Scientist: What is the target, and where on it does the binder sit?

Colleague: It's a DUF386 domain-containing protein from Planctomycetota, and the sequence may be only one domain of it. The site mixes loops, strands and a little helix. Greasy residues such as Leu6 and Phe25 lie near charged ones: Asp30 and Glu32 are acidic, Arg28 is basic. Everything here, structures and outcomes alike, is computed; no assay has measured any of this binding.

Scientist: Here are the sequences. The binder is an antibody Fv, and I'll mark its chains H: and L:. Residues without a prefix belong to the target, and numbers simply run along each chain.

Target: MIIDRLSRAAQYRCLSPHISKAIDFITRADVETLACGEYELDGRSVYGIVQEYDTILSGENQLSRGTWEAHRKYIDLQLVVSGREGIGWADISTLAAGDYNSQQDFMPLVGDGHVLTLVAGSFMLLYPWDGHMPRLAVGEPEHVRKVVVKITYEDSSRG

Starting binder: VH: QVQLQQSGAELARPGASVKLSCKASGYSFSDSIINWVKQRTGQGLEWIGEISLFFDLIYYNEKFKGKATLTADKSSSTAYMQLSSLTSEDSAVYFCTRRRRLTSSGKLPKEYWGQGTLVTVSA VL: QAVVTQESALTTSPGETVTLTCRSSTGAVTAFNSANWVQEKPDHLFTGLIGGTSNRLPGVPARFSGSLIGDKAALTITGAQTEDEAIYFCALRFSTTLVFGGGTKLTVL

In silico complex, binder last:
């Protein structure tokens, strides 16, 4: 897991060509005014999603009662453009995994972890081993504009 | 009341540098997106670059990399553009523009233009 | 770098509808290019009109509208006024780069 400021995003271009394309997208000068929807950056290998929603008021037990998620096909790059969002984070080895849905690239998990706060101009890079729970309110619920870039994960363990 | 006040005309010699200023008032300077635009006499507009003060990002037209340097001073609510290694092709009127960063969907903020700064590079 | 092309000059009359266009050398203009329109009146009086292709900026008269028509961005003035005589620039975004067109001189007789 990586968490950093948009102003320092360029240093992560070296991680892969696909991540570099994701960095190009989130560093667009007009990122705040892009219409909600999907944007193909390299077909389905790298694509962006611009979305808006209200964060959900989190109770004391939201992490332990809620559904965590992880992905196998894609790395998530998640940028908060406006508002604030709490994102639960834990390594998937500390969570109890449910069945992976390959059509949705979605693995539900249950357990506990930590809330990380993303303010506007902050991003997270979430690999397949990064369990996360998005959309959490930081204090009161607020409106969030978010960019998610889906980046094809290449398993380097294949040697 | 939102305003943009640019610095006065500059007369410079070839090879010198000048630093133009653009003082903003009204809403928070840290929410500003400042653009710089060049207009030579009888010609169209050329985009030089943009600074996003909230994200601390600076974007340049490739043509102006090495020519223009964009900075800002948040304590004085002033954006700056330095032009280096001046030539006669740098003689122009330079504008700063300001818009507020978007904090909610569907509403674009008003775009404000400074009055322009004339730069004359004499032989 | 992309070239953005506009009509050099157009003439209309008060009350007429006129459409200015903005073309990209790289292909069709889309919402991804976030077309902007700016009006220049004498003595460097610039007024932003349209942003994000179709969004009228605050304080801009309702007769101004932005759209995509075919492969081009367009500024339409519905019911032109004599005060609309000006130079109109479009600007298109290409990722981190903004490119201005050459401007259209609109004459209103």
């Amino acid at each position: 897991m990586i968490i950093d400021r948009l102003s320092r995003a360029a240093q992560y271009r070296c991680l892969s060509p696909h991540i570099s394309k994701a960095i190009d997208f989130i560093t667009r000068a007009d990122v705040e005014t892009l219409a909600c929807g999907e944007y193909e950056l390299d077909g389905r290998s790298v694509y962006g999603i611009v979305q808006e929603y209200d964060t959900i008021l989190s109770g004391e037990n939201q992490l332990s009662r809620g559904t965590w998620e992880a992905h196998r096909k894609y790395i998530d790059l998640q940028l908060v453009v406006s508002g604030r969002e709490g994102i639960g984070w834990a390594d998937i080895s500390t969570l109890a995994a449910g069945d992976y849905n390959s059509q949705q690239d979605f693995m539900p998990l249950v357990g506990d972890g930590h809330v990380l706060t993303l303010v506007a101009g902050s991003f997270m890079l979430l690999y397949p081993w990064d369990g996360h729970m998005p959309r959490l309110a930081v204090g009161e619920p607020e409106h969030v504009r978010k960019v998610v870039v889906k980046i094809t994960y290449e398993d380097s363990s294949r040697g | 009341q939102v305003q943009l006040q640019q610095s006065g005309a500059e007369l410079a010699r070839p090879g010198a540098s000048v630093k133009l200023s653009c003082k903003a008032s009204g809403y928070s300077f840290s929410d500003s997106i400042i653009n710089w635009v060049k207009q030579r006499t009888g010609q169209g507009l050329e985009w030089i670059g943009e600074i996003s003060l909230f994200f601390d990002l600076i974007y340049y037209n490739e043509k102006f990399k090495g020519k223009a340097t964009l900075t800002a001073d948040k304590s004085s609510s002033t954006a700056y553009m330095q032009l280096s290694s001046l030539t006669s092709e740098d003689s122009a009127v330079y504008f700063c523009t300001r818009r507020r960063r978007l904090t909610s969907s569907g509403k674009l903020p008003k775009e404000y233009w400074g009055q322009g700064t004339l730069v004359t590079v004499s032989a | 770098q992309a070239v953005v092309t506009q009509e050099s000059a157009l003439t209309t009359s008060p009350g007429e509808t006129v459409t200015l266009t903005c073309r990209s050398s790289t292909g069709a203009v889309t919402a991804f290019n976030s077309a902007n329109w700016v009006q220049e009146k004498p003595d460097h009086l610039f007024t932003g009109l349209i942003g994000g292709t179709s969004n009228r900026l605050p304080g801009v008269p309702a007769r101004f509208s932005g759209s995509l028509i075919g492969d081009k961005a367009a500024l339409t003035i519905t019911g032109a006024q004599t005060e609309d005589e000006a130079i109109y620039f479009c600007a298109l975004r290409f990722s981190t780069t903004l490119v201005f067109g050459g401007g259209t001189k609109l004459t209103v007789l």

Each mutant is made from the best design so far, and its replacements carry forward only if it is predicted to bind better. First, H:L57R: keep or toss, binding-wise?

Colleague: Toss; predicted binding worsens by a large margin. H:Leu57 is in CDR-H2, packed against Leu6 and Ser7. The model can't place H:Arg57 reliably, so its new contacts are unknown. A likely reason is that a charged side chain suits greasy Leu6 poorly.

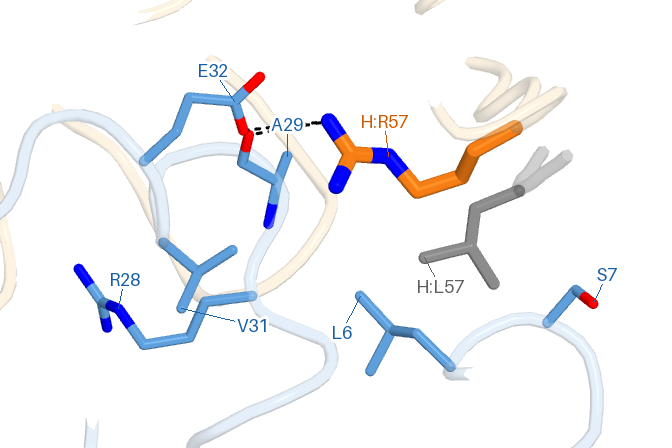
H:L57R near Leu6, Ser7, Arg28, Ala29, Val31 and Glu32, with the old side chain gray, the new one orange and the target blue. Only one of the repeated predictions is pictured each time, with dashes for its possible hydrogen bonds; the text goes by what most predictions agree on, which may be fewer bonds.

Scientist: Claim: the H:L57T variant is a better binder than the best design so far. Agree or disagree?

Colleague: Disagree; it's predicted to bind worse, though not by as much as the arginine mutant. The same packing on Leu6 and Ser7 is at stake, and again the new side chain has no dependable position. Threonine is uncharged but smaller and more polar than leucine, so it probably offers Leu6 less greasy surface.

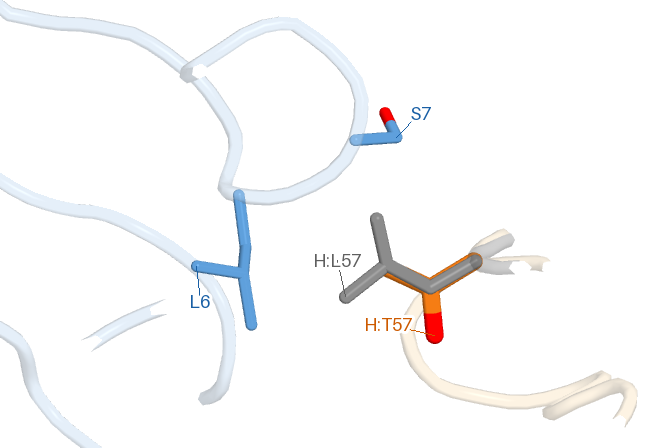
H:L57T beside target residues Leu6 and Ser7.

Scientist: Predict the outcome of H:T103Q together with H:S105H on complex formation with the target.

Colleague: Predicted to leave complex formation about unaffected, so the pair isn't carried forward. Both positions are in CDR-H3. H:Thr103 only grazes Ser82 and H:Ser105 only grazes Glu52, and neither replacement holds a lasting contact. H:Ser104, between them, now packs against His143. Presumably there was little to lose here.

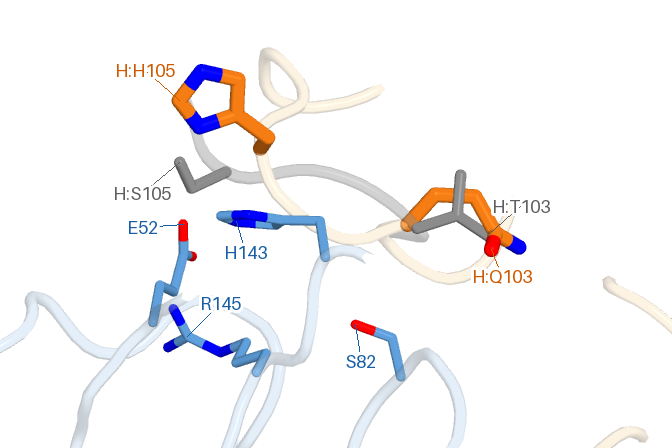
H:T103Q and H:S105H, with target residues Glu52, Ser82, His143 and Arg145.

Scientist: If we make L:S34F, do we lose affinity?

Colleague: Yes, predicted affinity falls, and far. L:Ser34 in CDR-L1 hydrogen-bonds to Asp30. The pose of L:Phe34 is too uncertain to read, but a phenylalanine side chain can't make that hydrogen bond, which probably matters beside an acidic residue.

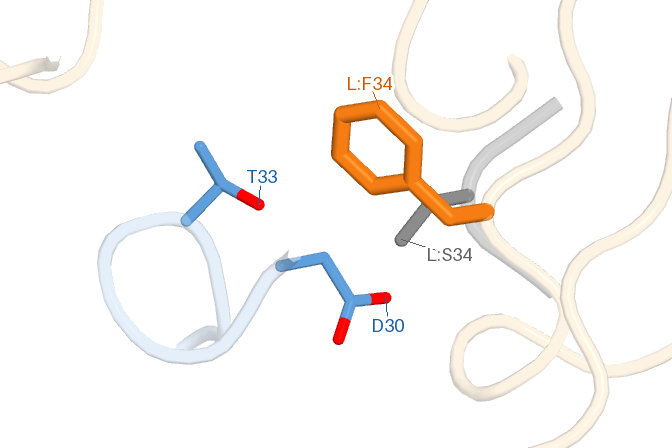
L:S34F near target residues Asp30 and Thr33.

Scientist: H:R99I with H:T103W: keep or toss, binding-wise?

Colleague: Toss; predicted binding is far worse. In CDR-H3, H:Arg99 lightly touches Ala29 and H:Thr103 lightly touches Ser82. Neither new side chain is placed with confidence. One swap removes a positive charge and the other adds a large aromatic ring, but the old contacts are too slight to explain so big a drop, and the pair can't tell us which replacement is responsible.

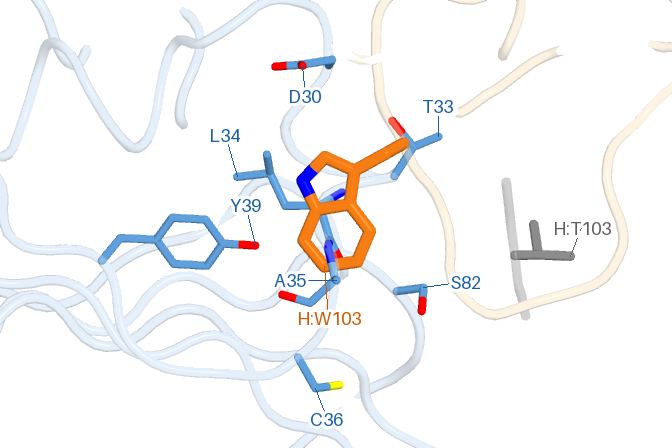
H:T103W, with the mutant laid onto the earlier design's pose, near Asp30, Thr33, Leu34, Ala35, Cys36, Tyr39 and Ser82.

Scientist: Claim: the variant with H:F55Y and L:S34Q is a better binder than the best design so far. Agree or disagree?

Colleague: Disagree; the prediction is much worse binding. H:Phe55, in CDR-H2, packs on Leu6, Glu32 and Gly121, while L:Ser34 has its hydrogen bond to Asp30. Both replacements land in uncertain positions. Tyrosine adds a polar hydroxyl to a ring in a partly greasy spot, and glutamine is bulkier than serine. Either could hurt, and the blame can't be divided.

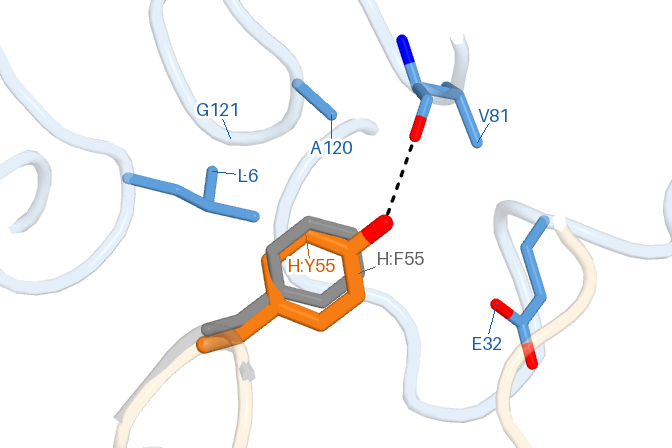
H:F55Y near target residues Leu6, Glu32, Val81, Ala120 and Gly121.

Scientist: Predict the outcome of L:S95R on complex formation with the target.

Colleague: Complex formation is predicted to be strongly disfavoured. L:Ser95 in CDR-L3 makes only faint contact with Asp24, Arg28 and Ala29. No trustworthy position emerges for the arginine. Asp24 might welcome a positive charge, but Arg28 should repel it, and that repulsion is a plausible reason for the drop.

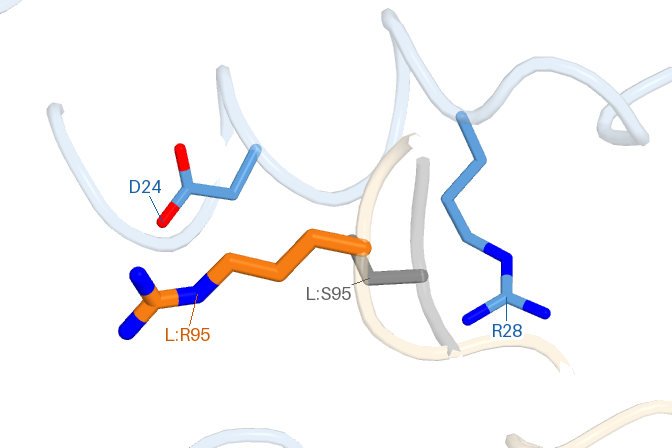
L:S95R near target residues Asp24 and Arg28.

Scientist: If we make H:L108I, do we lose affinity?

Colleague: Yes, affinity is predicted to fall, plainly rather than drastically. H:Leu108, in CDR-H3, packs on Thr33, and the model is unsure where H:Ile108 goes. The two side chains are equally greasy and the same size, differing only in where they branch, so shape is the likelier issue. The contacts don't settle it.

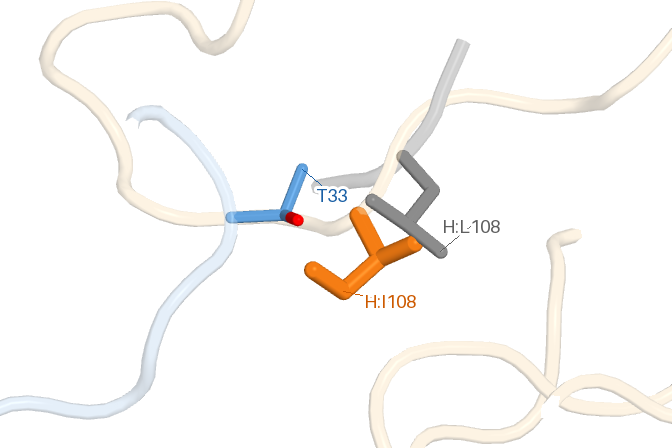
H:L108I beside target residue Thr33.

Scientist: L:T96N: keep or toss, binding-wise?

Colleague: Keep; binding is predicted to improve, and this replacement carries forward. L:Thr96, in CDR-L3, merely brushes Thr27 and Arg28. L:Asn96 hydrogen-bonds through its side chain to the backbone of Ala29, which may be the source of the gain. There are losses too: L:Phe32 gives up its packing on Phe25 and its backbone hydrogen bond to Arg28, and L:Ser34 its hydrogen bond to Asp30.

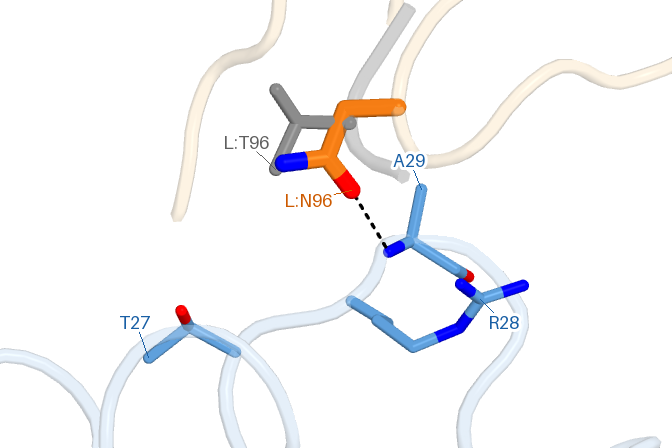
L:T96N near target residues Thr27, Arg28 and Ala29.

Scientist: Claim: adding H:I33T and L:F32M gives a better binder than the best design so far. Agree or disagree?

Colleague: Agree, it's predicted to bind better, and both replacements carry forward. H:33, in CDR-H1, has no steady target contact before or after. In CDR-L1, L:Phe32 packs only on Tyr39 by this stage; L:Met32 packs on Phe25 and Tyr39, and its backbone hydrogen-bonds to Arg28. L:Ser34 regains its hydrogen bond to Asp30 and packs there too. H:Leu102 gains a backbone hydrogen bond to Glu32 but loses its packing on Thr33, and H:Arg101 loses a salt bridge with Glu32. Flexible, greasy methionine seems to suit this pocket, but the pair doesn't isolate its effect.

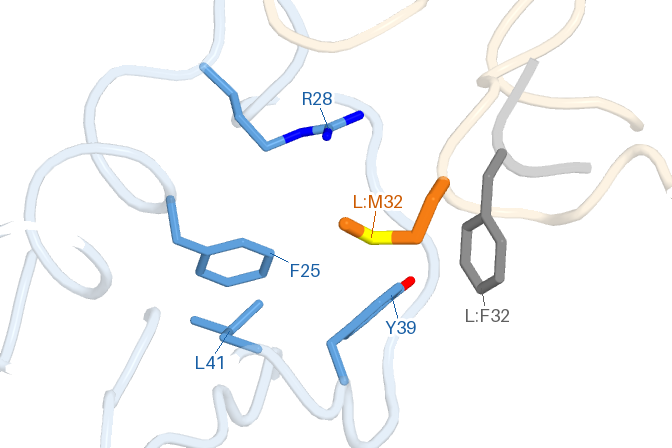
L:F32M near target residues Phe25, Arg28, Tyr39 and Leu41.

Scientist: Predict the outcome of L:G52Y on complex formation with the target.

Colleague: Complex formation is predicted to be strongly disfavoured. L:Gly52 in CDR-L2 just grazes Thr33, and L:Tyr52 does pack on it. Elsewhere, though, L:Met32 loses Phe25, L:Ser34 loses its packing on Asp30, and L:Arg93 loses its salt bridge with Asp30. The bulky ring probably shifts the light chain, costing more than it brings.

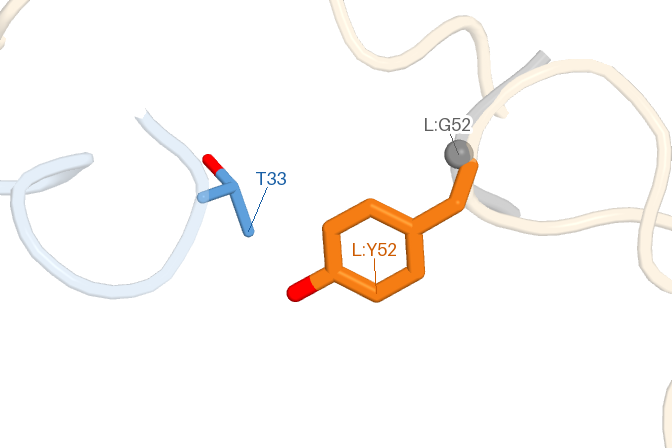
L:G52Y beside target residue Thr33, with the old binder laid onto the new pose.

Scientist: If we make H:R99K, do we lose affinity?

Colleague: Yes, affinity is predicted to drop. In the best design so far, H:Arg99 hydrogen-bonds through its side chain to the backbone of Ala29; H:Lys99 holds no steady contact. Lysine keeps the positive charge, so charge alone is apparently not enough. New contacts don't rescue it: H:Arg101 forms a salt bridge with Glu32 and a hydrogen bond to the backbone of Val81, and H:Ser104 packs on His143.

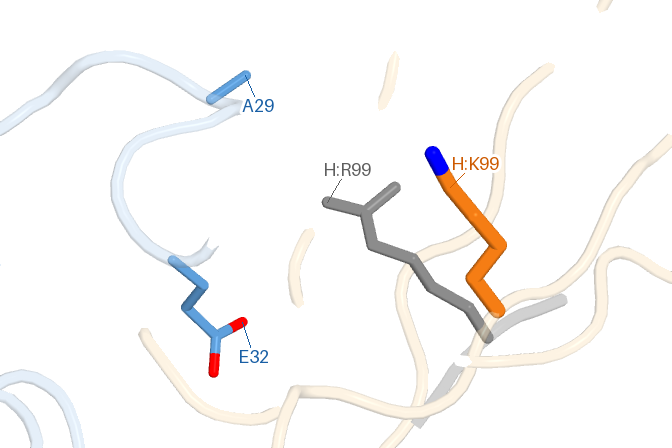
H:R99K near target residues Ala29 and Glu32.

Scientist: H:L102P with L:M32L: keep or toss, binding-wise?

Colleague: Either; predicted binding is about equal, so the best design so far stands. H:Pro102 loses the backbone hydrogen bond to Glu32, as well as contact with Ser82, but packs on Glu32 and Thr33. L:Leu32 keeps Tyr39 and the backbone hydrogen bond to Arg28 but gives up Phe25, and L:Ser34 stops packing on Asp30. H:Arg101 gains packing and a salt bridge with Glu32, plus a hydrogen bond to the backbone of Val81. Gains and losses may simply offset each other.

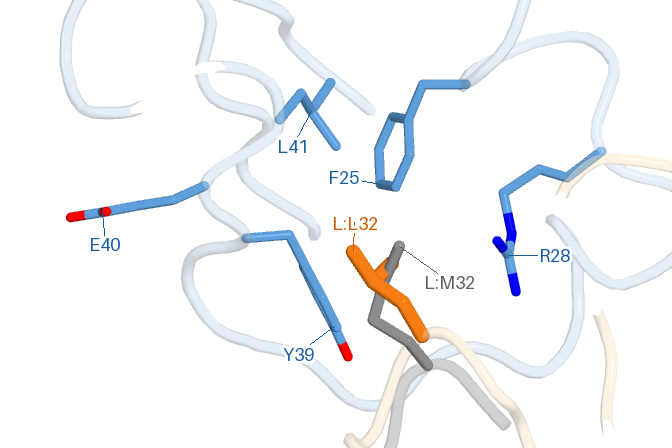
L:M32L near target residues Phe25, Arg28, Tyr39, Glu40 and Leu41.

Scientist: Claim: the L:M32V variant is a better binder than the best design so far. Agree or disagree?

Colleague: Disagree; it's predicted to bind far worse. L:Val32 keeps Tyr39 and the backbone hydrogen bond to Arg28 but loses Phe25, and L:Ser34 loses its packing on Asp30. H:Tyr59 gains packing on Thr27, and L:Arg93 on Arg28. Valine is smaller than methionine, but L:Leu32 shows the same local losses without the drop, albeit alongside H:L102P. So the contacts don't fully explain this.

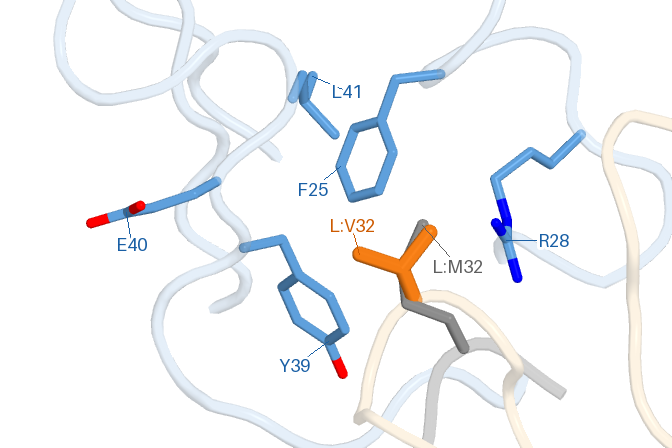
L:M32V near target residues Phe25, Arg28, Tyr39, Glu40 and Leu41.

Scientist: Predict the outcome of L:G51I on complex formation with the target.

Colleague: Complex formation is predicted to be favoured, and the replacement carries forward. L:Gly51 is a framework residue with no steady target contact. L:Ile51 packs on Thr33, and nearby L:Asn55 gains a side-chain hydrogen bond to the backbone of Thr33. The added greasy surface probably helps.

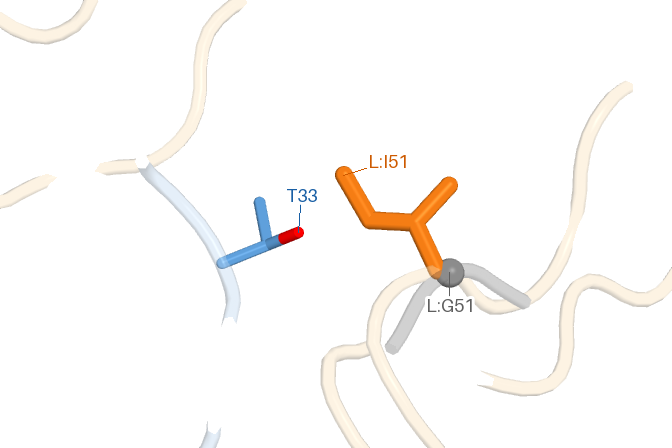
L:G51I beside target residue Thr33.

Scientist: So which design stands as the overall best?

Colleague: The one carrying H:I33T, L:F32M, L:G51I and L:T96N. It's predicted to bind far better than the starting design, though whether it really binds is unknown.

Final binder: VH: QVQLQQSGAELARPGASVKLSCKASGYSFSDSTINWVKQRTGQGLEWIGEISLFFDLIYYNEKFKGKATLTADKSSSTAYMQLSSLTSEDSAVYFCTRRRRLTSSGKLPKEYWGQGTLVTVSA VL: QAVVTQESALTTSPGETVTLTCRSSTGAVTAMNSANWVQEKPDHLFTGLIIGTSNRLPGVPARFSGSLIGDKAALTITGAQTEDEAIYFCALRFSNTLVFGGGTKLTVL

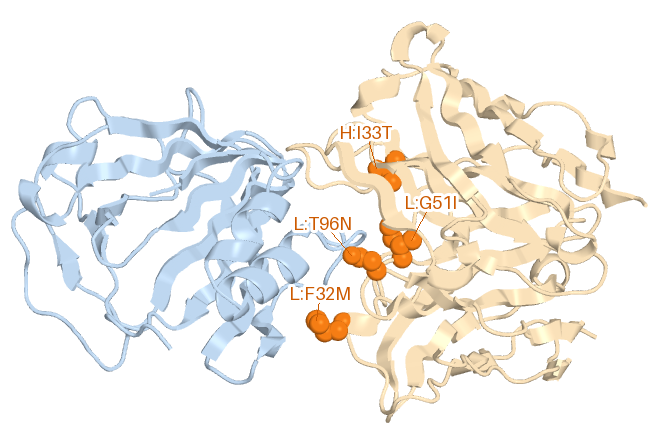
The whole final complex, with the target pale blue, the binder pale orange and the side chains that differ from the start shown as orange spheres.

Scientist: What does this target want from a binder?

Colleague: On the heavy chain, the predictions favor a greasy side chain at H:57 against Leu6; both arginine and threonine do worse. They favor leucine over isoleucine at H:108, and arginine over lysine at H:99, where it can reach the backbone of Ala29. H:Phe54, on Ala120, and H:Tyr59, bonded to the backbone of Thr27, belong to the modelled interface but are untested. H:Phe55 looks worth keeping, though tyrosine was tried there only alongside another replacement.

On the light chain, they favor small, polar serine at L:34 facing Asp30: phenylalanine fails alone, glutamine only in a pair. L:Arg93 supplies a matching positive charge for Asp30. Asparagine suits L:96, and isoleucine suits L:51. At L:32, methionine looks good and leucine tolerable, both judged from pairs, while valine alone does badly.

What to avoid is bulk or charge where the fit is close: arginine at L:95, near Arg28, and tyrosine at L:52. A new contact isn't enough if it costs the neighbours theirs.